The target was an ester cyclase from Streptomyces: MTDLDAVRRDRGTAEDTVRRFFTTLTAPGEPPPLNDLLDEDAHSHDPMNPQDTIGLDNIRAEHRMWHAAFDAAFAVEDLLAQGDRACARWTWRATHTGEFLGIAPTGRRVAMTGTTFFRLGADGKITELWWQHDQLGLMEQLGALDELEQ

The starting design was a minibinder of 83 residues: MSREEKILKLLKKYSPAVQLVFLRDALEIARKKANGDSDEEVDEEIERIAKSFAKFLGNFEDKKELLKLLVEEFYEELEKEKQ

Here is the predicted structure of the unmutated complex.
Amino acid sequence: MTDLDAVRRDRGTAEDTVRRFFTTLTAPGEPPPLNDLLDEDAHSHDPMNPQDTIGLDNIRAEHRMWHAAFDAAFAVEDLLAQGDRACARWTWRATHTGEFLGIAPTGRRVAMTGTTFFRLGADGKITELWWQHDQLGLMEQLGALDELEQ
Amino acid sequence: MSREEKILKLLKKYSPAVQLVFLRDALEIARKKANGDSDEEVDEEIERIAKSFAKFLGNFEDKKELLKLLVEEFYEELEKEKQ
Repeated sequence: MTDLDAVRRDRGTAEDTVRRFFTTLTAPGEPPPLNDLLDEDAHSHDPMNPQDTIGLDNIRAEHRMWHAAFDAAFAVEDLLAQGDRACARWTWRATHTGEFLGIAPTGRRVAMTGTTFFRLGADGKITELWWQHDQLGLMEQLGALDELEQ
Repeated sequence: MSREEKILKLLKKYSPAVQLVFLRDALEIARKKANGDSDEEVDEEIERIAKSFAKFLGNFEDKKELLKLLVEEFYEELEKEKQ
């Protein structure tokens, strides 16, 4: 196997894992079947959170909390992968169906864009991920700014 | 430390987007208080909303304290505007 073939295989493996990660987060059902994709001790960094989410079980719990408030799906718009790194540009589209940070369900259809950077371990599982997303745009679509104007 | 200084210290722990939602929720509670909700009704709503934040972000006591401080601040301002 040549060095080029190894690089191509590594890129394909990371890309496949990340695409399956977003498919899994979009799939109905509870809890999300993330066991094959995330390391048990994976670290998730989200600037909305005061502290990182550490561990597969805590990451699954965080997803359940988002899913309890929103009926949502991810669309991966672009994906770049090299070696043990990957970055996805995505759109998250949702209906606001449950209570979110004190905001009663509005039934509004909302969308939020973002990126997620991934690190994978030697076994091909995600060991660390960094979220960036348009939190302020989400709050605006939920009407939070309109209520402050009154 | 003044109430405003306490509010700023607690708010700084959160992203700007989360800060906006704290402000929005606290103002809604303060308006209910200004419209006649009892102290008990206000406290119950603060507790409910603090729990909603804590489900996502942890640390219920910090969120409860921040909401209490914000509600008091907004209520006082709403009462001034009536005069």

The site was largely hydrophobic. The binder's second helix lay against a helical stretch of the target bearing Gln135, Met139, Leu145, Glu147 and Leu148. Its third helix covered target Met48, Pro50, Met65 and Trp66, and both helices met the target loop running from Glu99 to Ile103. All structures and binding outcomes here were predicted by computer, not measured in the laboratory. Each mutant carried one or more swaps in the current lead, initially the starting design, and replaced it only if predicted to bind better.

The first mutant was Ser15Ala/Leu23Pro/Asp25Leu/Phe56Met. Ser15 had hydrogen-bonded to target Gln135, Leu23 had grazed target Leu148, and Asp25 had rested on target Gly102. Phe56 had nestled among target Met65, Trp66, Phe100 and Leu101. This variant was predicted to bind far less avidly than the current lead. It could not be placed reliably on the target. A proline within the second helix and the loss of an aromatic ring were both plausible causes.

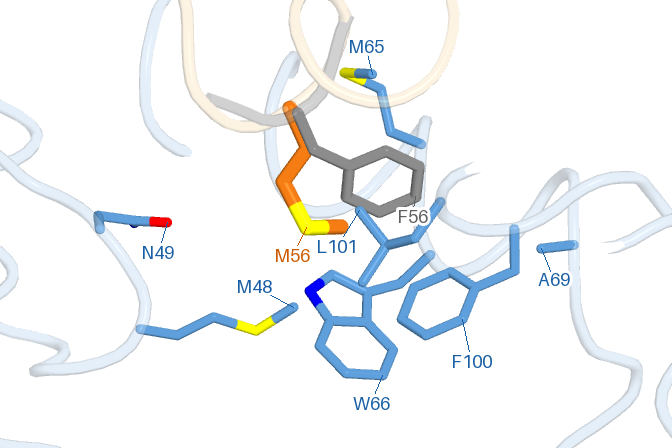
Phe56Met, with the old side chain in gray, the new in orange, and target residues including Met65, Trp66 and Phe100 in blue. These views use one predicted model apiece and draw its polar contacts as dashes; the text follows the consensus of the predictions, so the two can differ.

Val21Met/Arg24Val/Arg31Gln altered the second helix. Val21 had touched target Leu101, Ile103 and Met139, while Arg24 had formed a salt bridge with target Glu147 and Arg31 had bonded to that glutamate's backbone. In the model, the change seemed to hurt badly. Met21 traded target Leu101 for Ala144, Val24 reached only target Leu148, and Gln31 merely brushed the glutamate. Losing both arginines' polar links may have contributed.

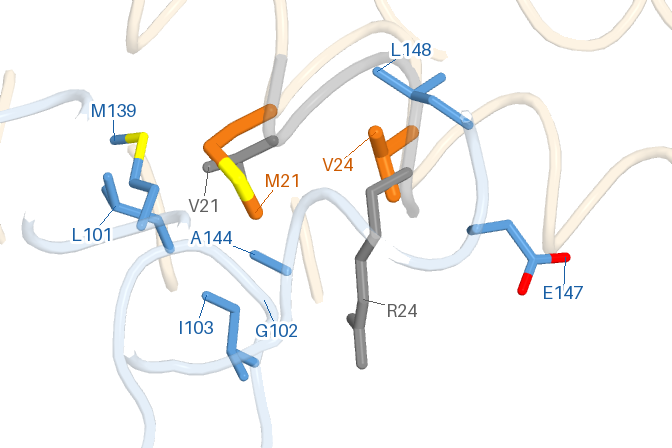
Arg24Val and Val21Met beside target Ile103, Met139, Glu147 and Leu148.

Tyr14Arg/Ser15Asp/Ala17Ser replaced a tyrosine lying on target Pro50, the serine bonded to target Gln135, and an alanine set against target Gln135, Leu136 and Met139. The prediction was a large setback. No dependable binding mode emerged, perhaps because charged and polar groups suited this mostly nonpolar patch poorly.

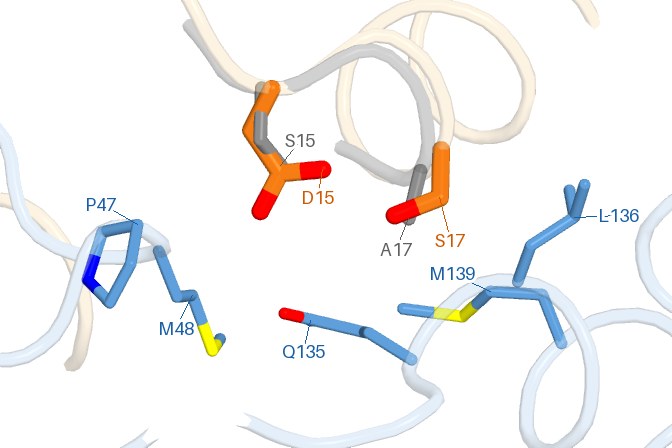
Ala17Ser and Ser15Asp near target Gln135, Leu136 and Met139.

Ala17Asp/Leu27Glu/Phe53Asp/Phe56Ile changed the same alanine and the ring at 56, along with Leu27 and Phe53, which had touched target Leu148 and Leu101 respectively. Per the model, it probably impaired recognition severely. Its position on the target was uncertain, but three carboxylates in place of hydrophobic contacts would presumably have been costly to withdraw from water.

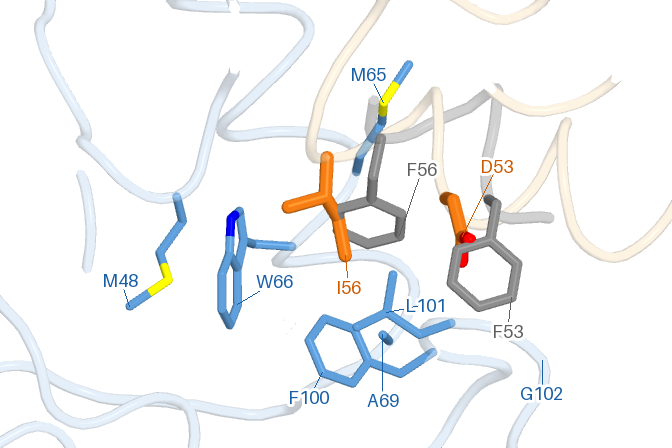
Phe56Ile and Phe53Asp with target Met65, Trp66, Phe100 and Leu101.

Leu20Ile reshaped a side chain that had lain against target Leu145 and Leu148. With it, the binder was expected to bind about as tightly, and the swap was not kept. Isoleucine retained only the Leu145 contact, suggesting that a hydrophobic residue of the same size could serve without reaching both leucines.

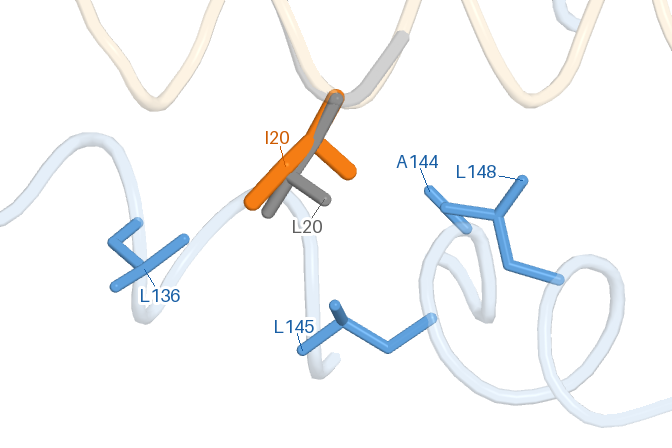
Leu20Ile facing target Leu145 and Leu148.

Val18Tyr/Leu20Trp/Arg24Tyr put aromatic rings in place of that leucine, the valine on target Met48, and the arginine paired with target Glu147. The calculation suggested much poorer binding. No trustworthy arrangement was found, and the three bulky rings may have kept the helix from seating.

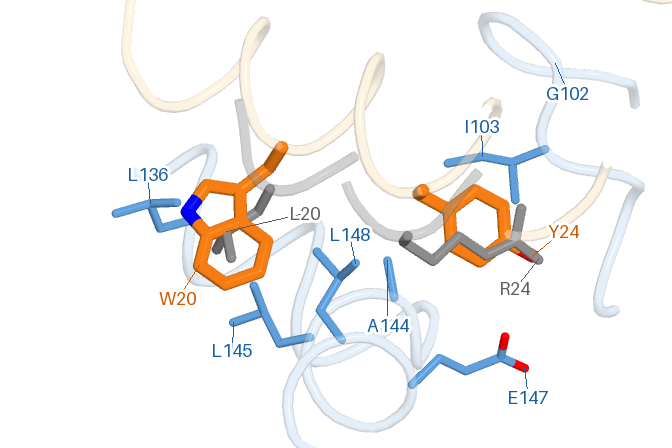
Arg24Tyr and Leu20Trp beside target Ala144, Leu145, Glu147 and Leu148.

Val21Ile/Asp25Asn/Ser52Phe/Lys55Ser centred on the target loop, which Val21 and Asp25 both touched. Ser52 had bonded to the backbone of target Leu101 and Gly102, and Lys55 had leaned on target Met65. The variant was predicted to bind far less avidly than the current lead. Asn25 gained a backbone bond to target Leu101, but Phe52 lay on the loop without hydrogen bonds, Ile21 lost target Ile103, and Ser55 scarcely reached Met65. The losses apparently outweighed the gain.

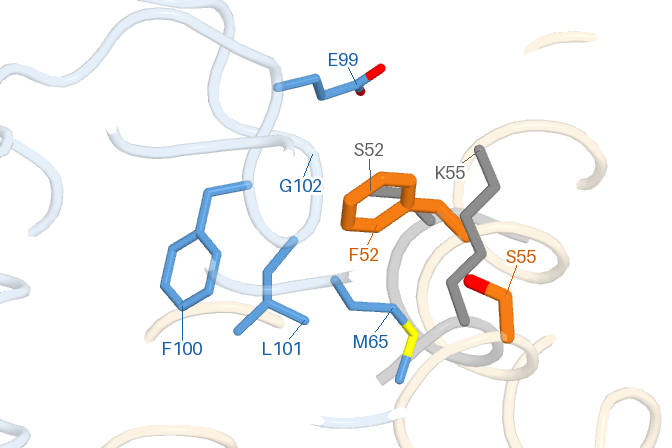
Ser52Phe and Lys55Ser near target Met65 and Glu99 through Gly102.

Leu20Met/Arg48Glu/Phe56Asn changed the residue on target Leu145, an arginine salt-bridged to target Glu99, and the ring beside target Phe100. These swaps seemed to hurt predicted binding greatly, leaving no clear placement. Repulsion between two glutamates and a polar amide in a hydrophobic cluster were both reasonable suspects.

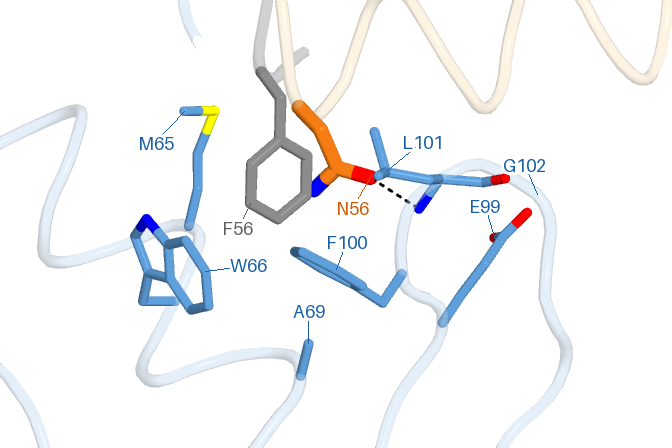
Phe56Asn among target Met65, Trp66, Phe100 and Leu101.

Val18Ile/Arg24Met/Leu27Lys/Phe56Trp involved residues whose target partners included Met48, Glu147, Leu148 and Trp66, respectively. It was computed to be a setback. Trp56 kept the old ring's neighbours and added target Met48, and Lys27 bonded to the backbone of target Leu148 and Gln150. Met24, however, could form no salt bridge, and binder Ser52 and Leu57 each lost a contact. Those losses may have mattered more than the additions.

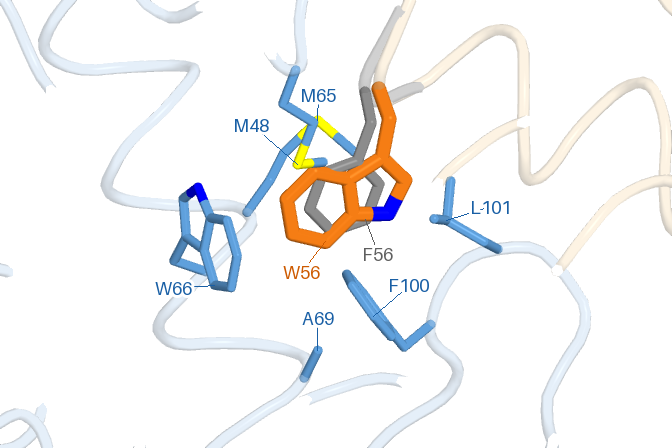
Phe56Trp with target Met48, Met65, Trp66 and Phe100.

Val21Ala/Phe53Ile/Lys55Phe trimmed two residues that touched target Leu101 and replaced the lysine on target Met65. Per the model, it probably enhanced recognition, and it became the current lead. Ala21 and Ile53 both still met Leu101, although the alanine gave up target Ile103 and Met139. Phe55 spread across target Met65 and Ala68. A ring may have suited that nonpolar surface, or the smaller residues may have eased the fit around the loop, but no swap was tested alone.

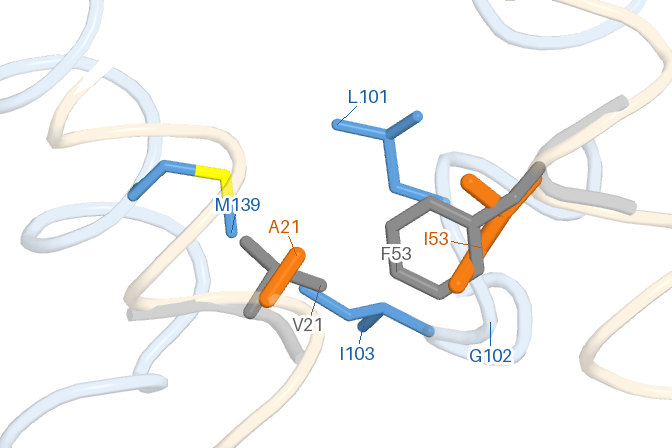
Val21Ala and Phe53Ile around target Leu101, Ile103 and Met139.

Ser52Met replaced a serine that now touched target Glu99 and bonded to the backbone of Gly102. With it, the binder was expected to bind far less tightly. No reliable complex was obtained. Methionine is longer than serine and cannot donate a side-chain hydrogen bond, so the position appeared to need a compact, polar partner for the loop.

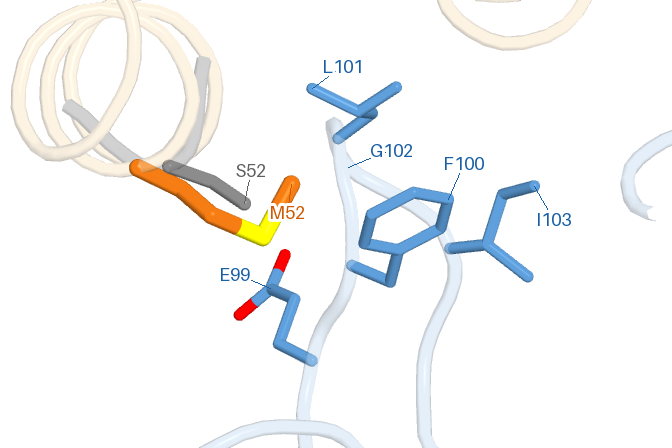
Ser52Met, laid onto the earlier design's pose, beside target Glu99 through Ile103.

Leu20Val/Ile53Phe/Phe55Lys/Leu57Ala undid two of the retained swaps and shortened two leucines. Leu20 had by then touched target Met139, Ala144, Leu145 and Leu148, and Leu57 had covered target Met48 through Pro50. Modelling suggested much poorer binding. Of those partners, Val20 kept only Ala144 and Leu145, and Ala57 only Pro50. Lys55 missed target Ala68, and binder Ser52 lost its hold on the loop. Thinner packing across both helices was a likely explanation.

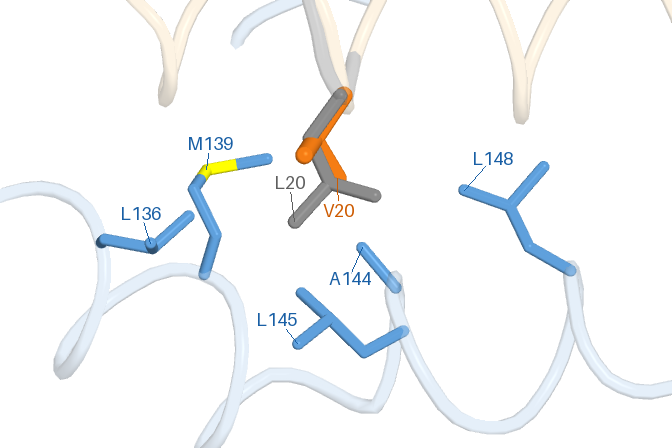
Leu20Val opposite target Met139, Ala144, Leu145 and Leu148.

Leu27Glu/Arg31Leu/Ser52Arg/Ile53Lys changed two residues resting on target leucines, the serine on the target loop, and an arginine bonded to the backbone of target Glu147 and Gln150. This variant was predicted to bind far less avidly than the current lead. Its contacts could not be assigned. A long side chain at 52 echoed the methionine result, though charges beside the leucines could also have been responsible.

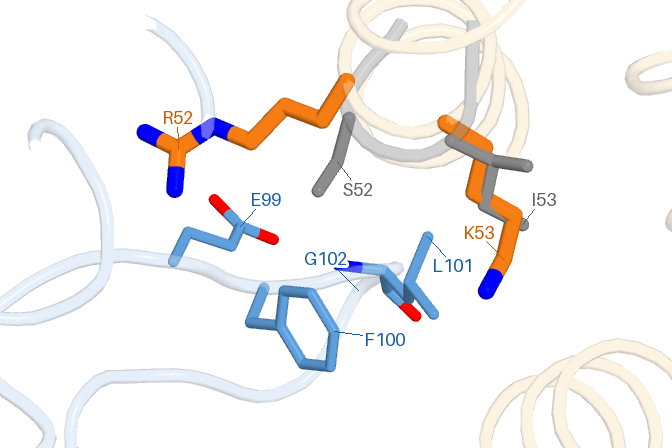
Ser52Arg and Ile53Lys, superimposed on the earlier design's pose, near target Glu99 through Gly102.

Asp25Asn, previously one of four swaps, now appeared alone at the position resting on target Gly102. The change seemed to help predicted binding and was carried forward. Asn25 kept that contact and added a hydrogen bond to the backbone of target Leu101, while binder Ser52 gained one to target Glu99. An amide can donate to a backbone carbonyl, as a carboxylate cannot, which probably explained the gain. Its earlier companions may have masked the benefit.

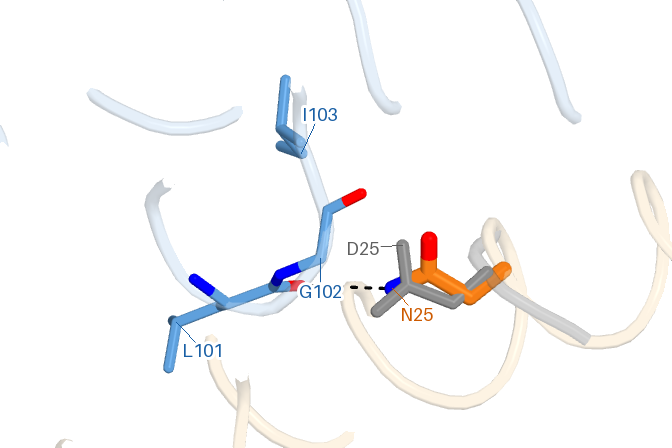
Asp25Asn against target Leu101, Gly102 and Ile103.

Leu20Phe enlarged the residue surrounded by target Met139, Ala144, Leu145 and Leu148. The model marked it as a likely setback. The ring kept both leucines and reached target Leu136 but left Met139 and Ala144, and binder Arg24 lost a backbone bond to target Gly102. The extra bulk may have nudged the helix out of position.

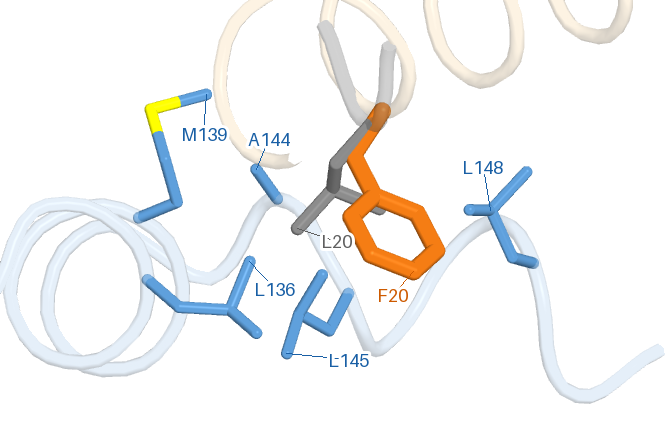
Leu20Phe among target Leu136, Met139, Leu145 and Leu148.

In Lys6Arg/Glu28Ile/Ser52Asn/Asn59Gly, only the serine had held steady contacts, with target Glu99 and Gly102. Per the model, the mutant probably enhanced recognition, and it became the current lead. Asn52 bonded to the backbone of both target Leu101 and Gly102, Ile28 lay against target Glu147, and Arg6 and Gly59 made no lasting contact. Binder Tyr14, Phe56 and Leu57 gained packing, although Arg24 lost its salt bridge and Ile49 its loop contact. A better grip on the loop was a plausible cause, but the four swaps were not separated.

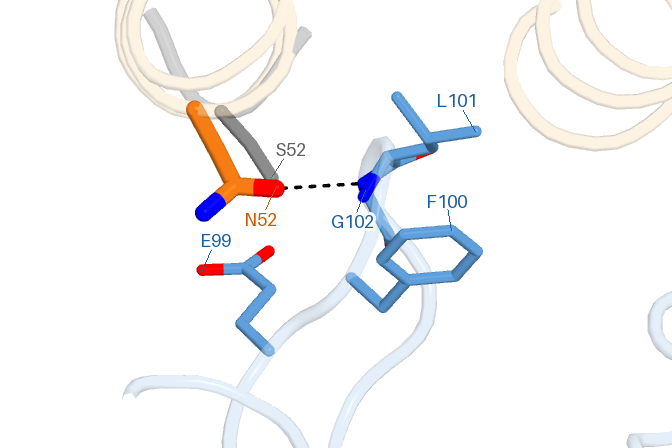
Ser52Asn alongside target Glu99, Phe100, Leu101 and Gly102.

Ser15Leu/Leu20Ile/Arg24Val/Asn25Leu altered the leucine on target Leu145 and three residues hydrogen-bonded to target Gln135, Gly102 and Leu101. With these swaps, the binder was expected to bind far less tightly, and no convincing pose appeared. Since Leu20Ile had been tolerated earlier, suspicion fell on the removal of three hydrogen-bonding side chains.

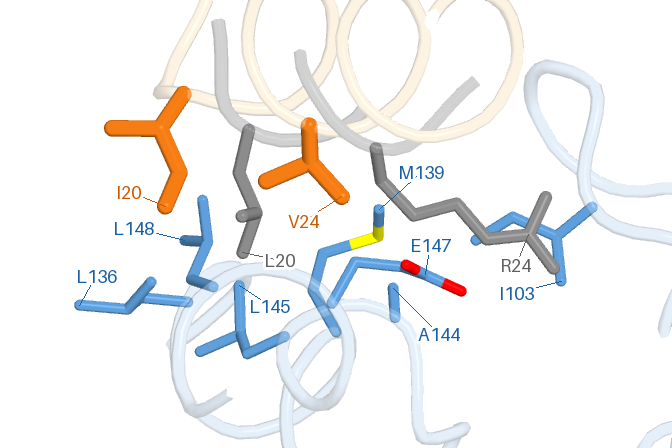
Arg24Val and Leu20Ile near target Ile103, Ala144, Leu145 and Glu147.

Leu20Lys/Asn25Tyr/Ile49Gln replaced the same leucine, the asparagine bonded to target Leu101, and an isoleucine that only skimmed target Gly102. The calculation suggested much poorer binding, with no well-defined complex. Lysine would have brought a charge to the target's leucines, and tyrosine may have been too large for the asparagine's place.

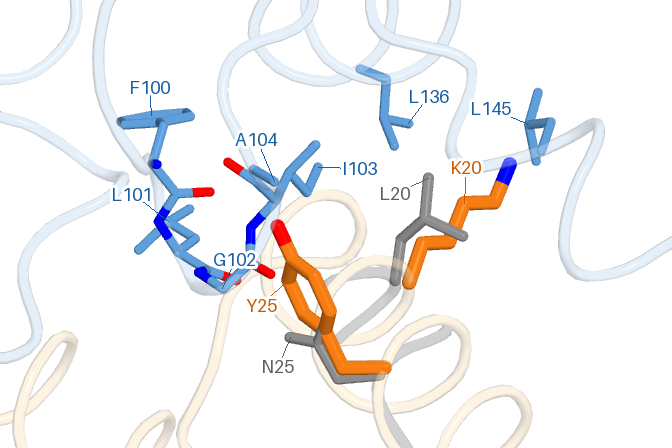
Leu20Lys and Asn25Tyr, laid onto the earlier design's pose, with target Leu101, Gly102, Leu136 and Leu145.

The best design overall was Lys6Arg/Val21Ala/Asp25Asn/Glu28Ile/Ser52Asn/Phe53Ile/Lys55Phe/Asn59Gly, which had a confidently modelled interface and was predicted to bind far better than the start: MSREERILKLLKKYSPAVQLAFLRNALIIARKKANGDSDEEVDEEIERIAKNIAFFLGGFEDKKELLKLLVEEFYEELEKEKQ

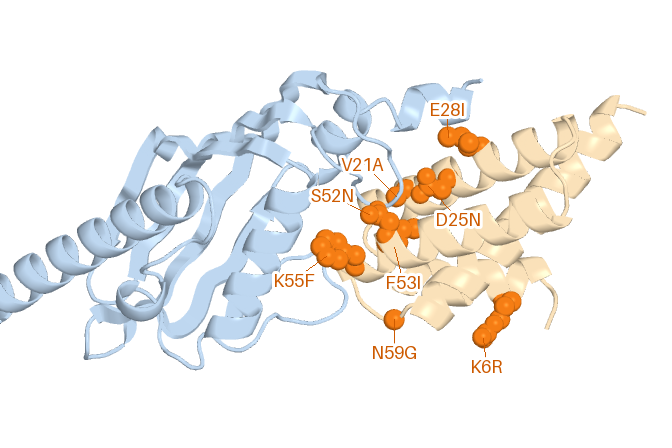
The whole final complex, with the target pale blue, the binder pale orange, and side chains that differ from the start as orange spheres.

The predictions favored a binder that met the backbone of target Leu101 and Gly102 with compact hydrogen-bond donors. The best design used asparagine at binder positions 25 and 52, and single swaps showed both positions to be sensitive. Around them, the favored surface was hydrophobic: Ala21 and Ile53 on target Leu101, Phe55 and Phe56 over target Met65, Leu57 on target Met48 and Pro50, and a leucine-sized residue at 20 against target Leu145. Binder Ser15, Arg24 and Arg31 supplied further hydrogen bonds, though these, like most of the hydrophobic positions, were only changed in combination. The clearest things to avoid were methionine at 52 and phenylalanine at 20. Less directly, the predictions also disfavored other large residues at 52, charges on the hydrophobic patches, and nonpolar replacements for the hydrogen-bonding side chains.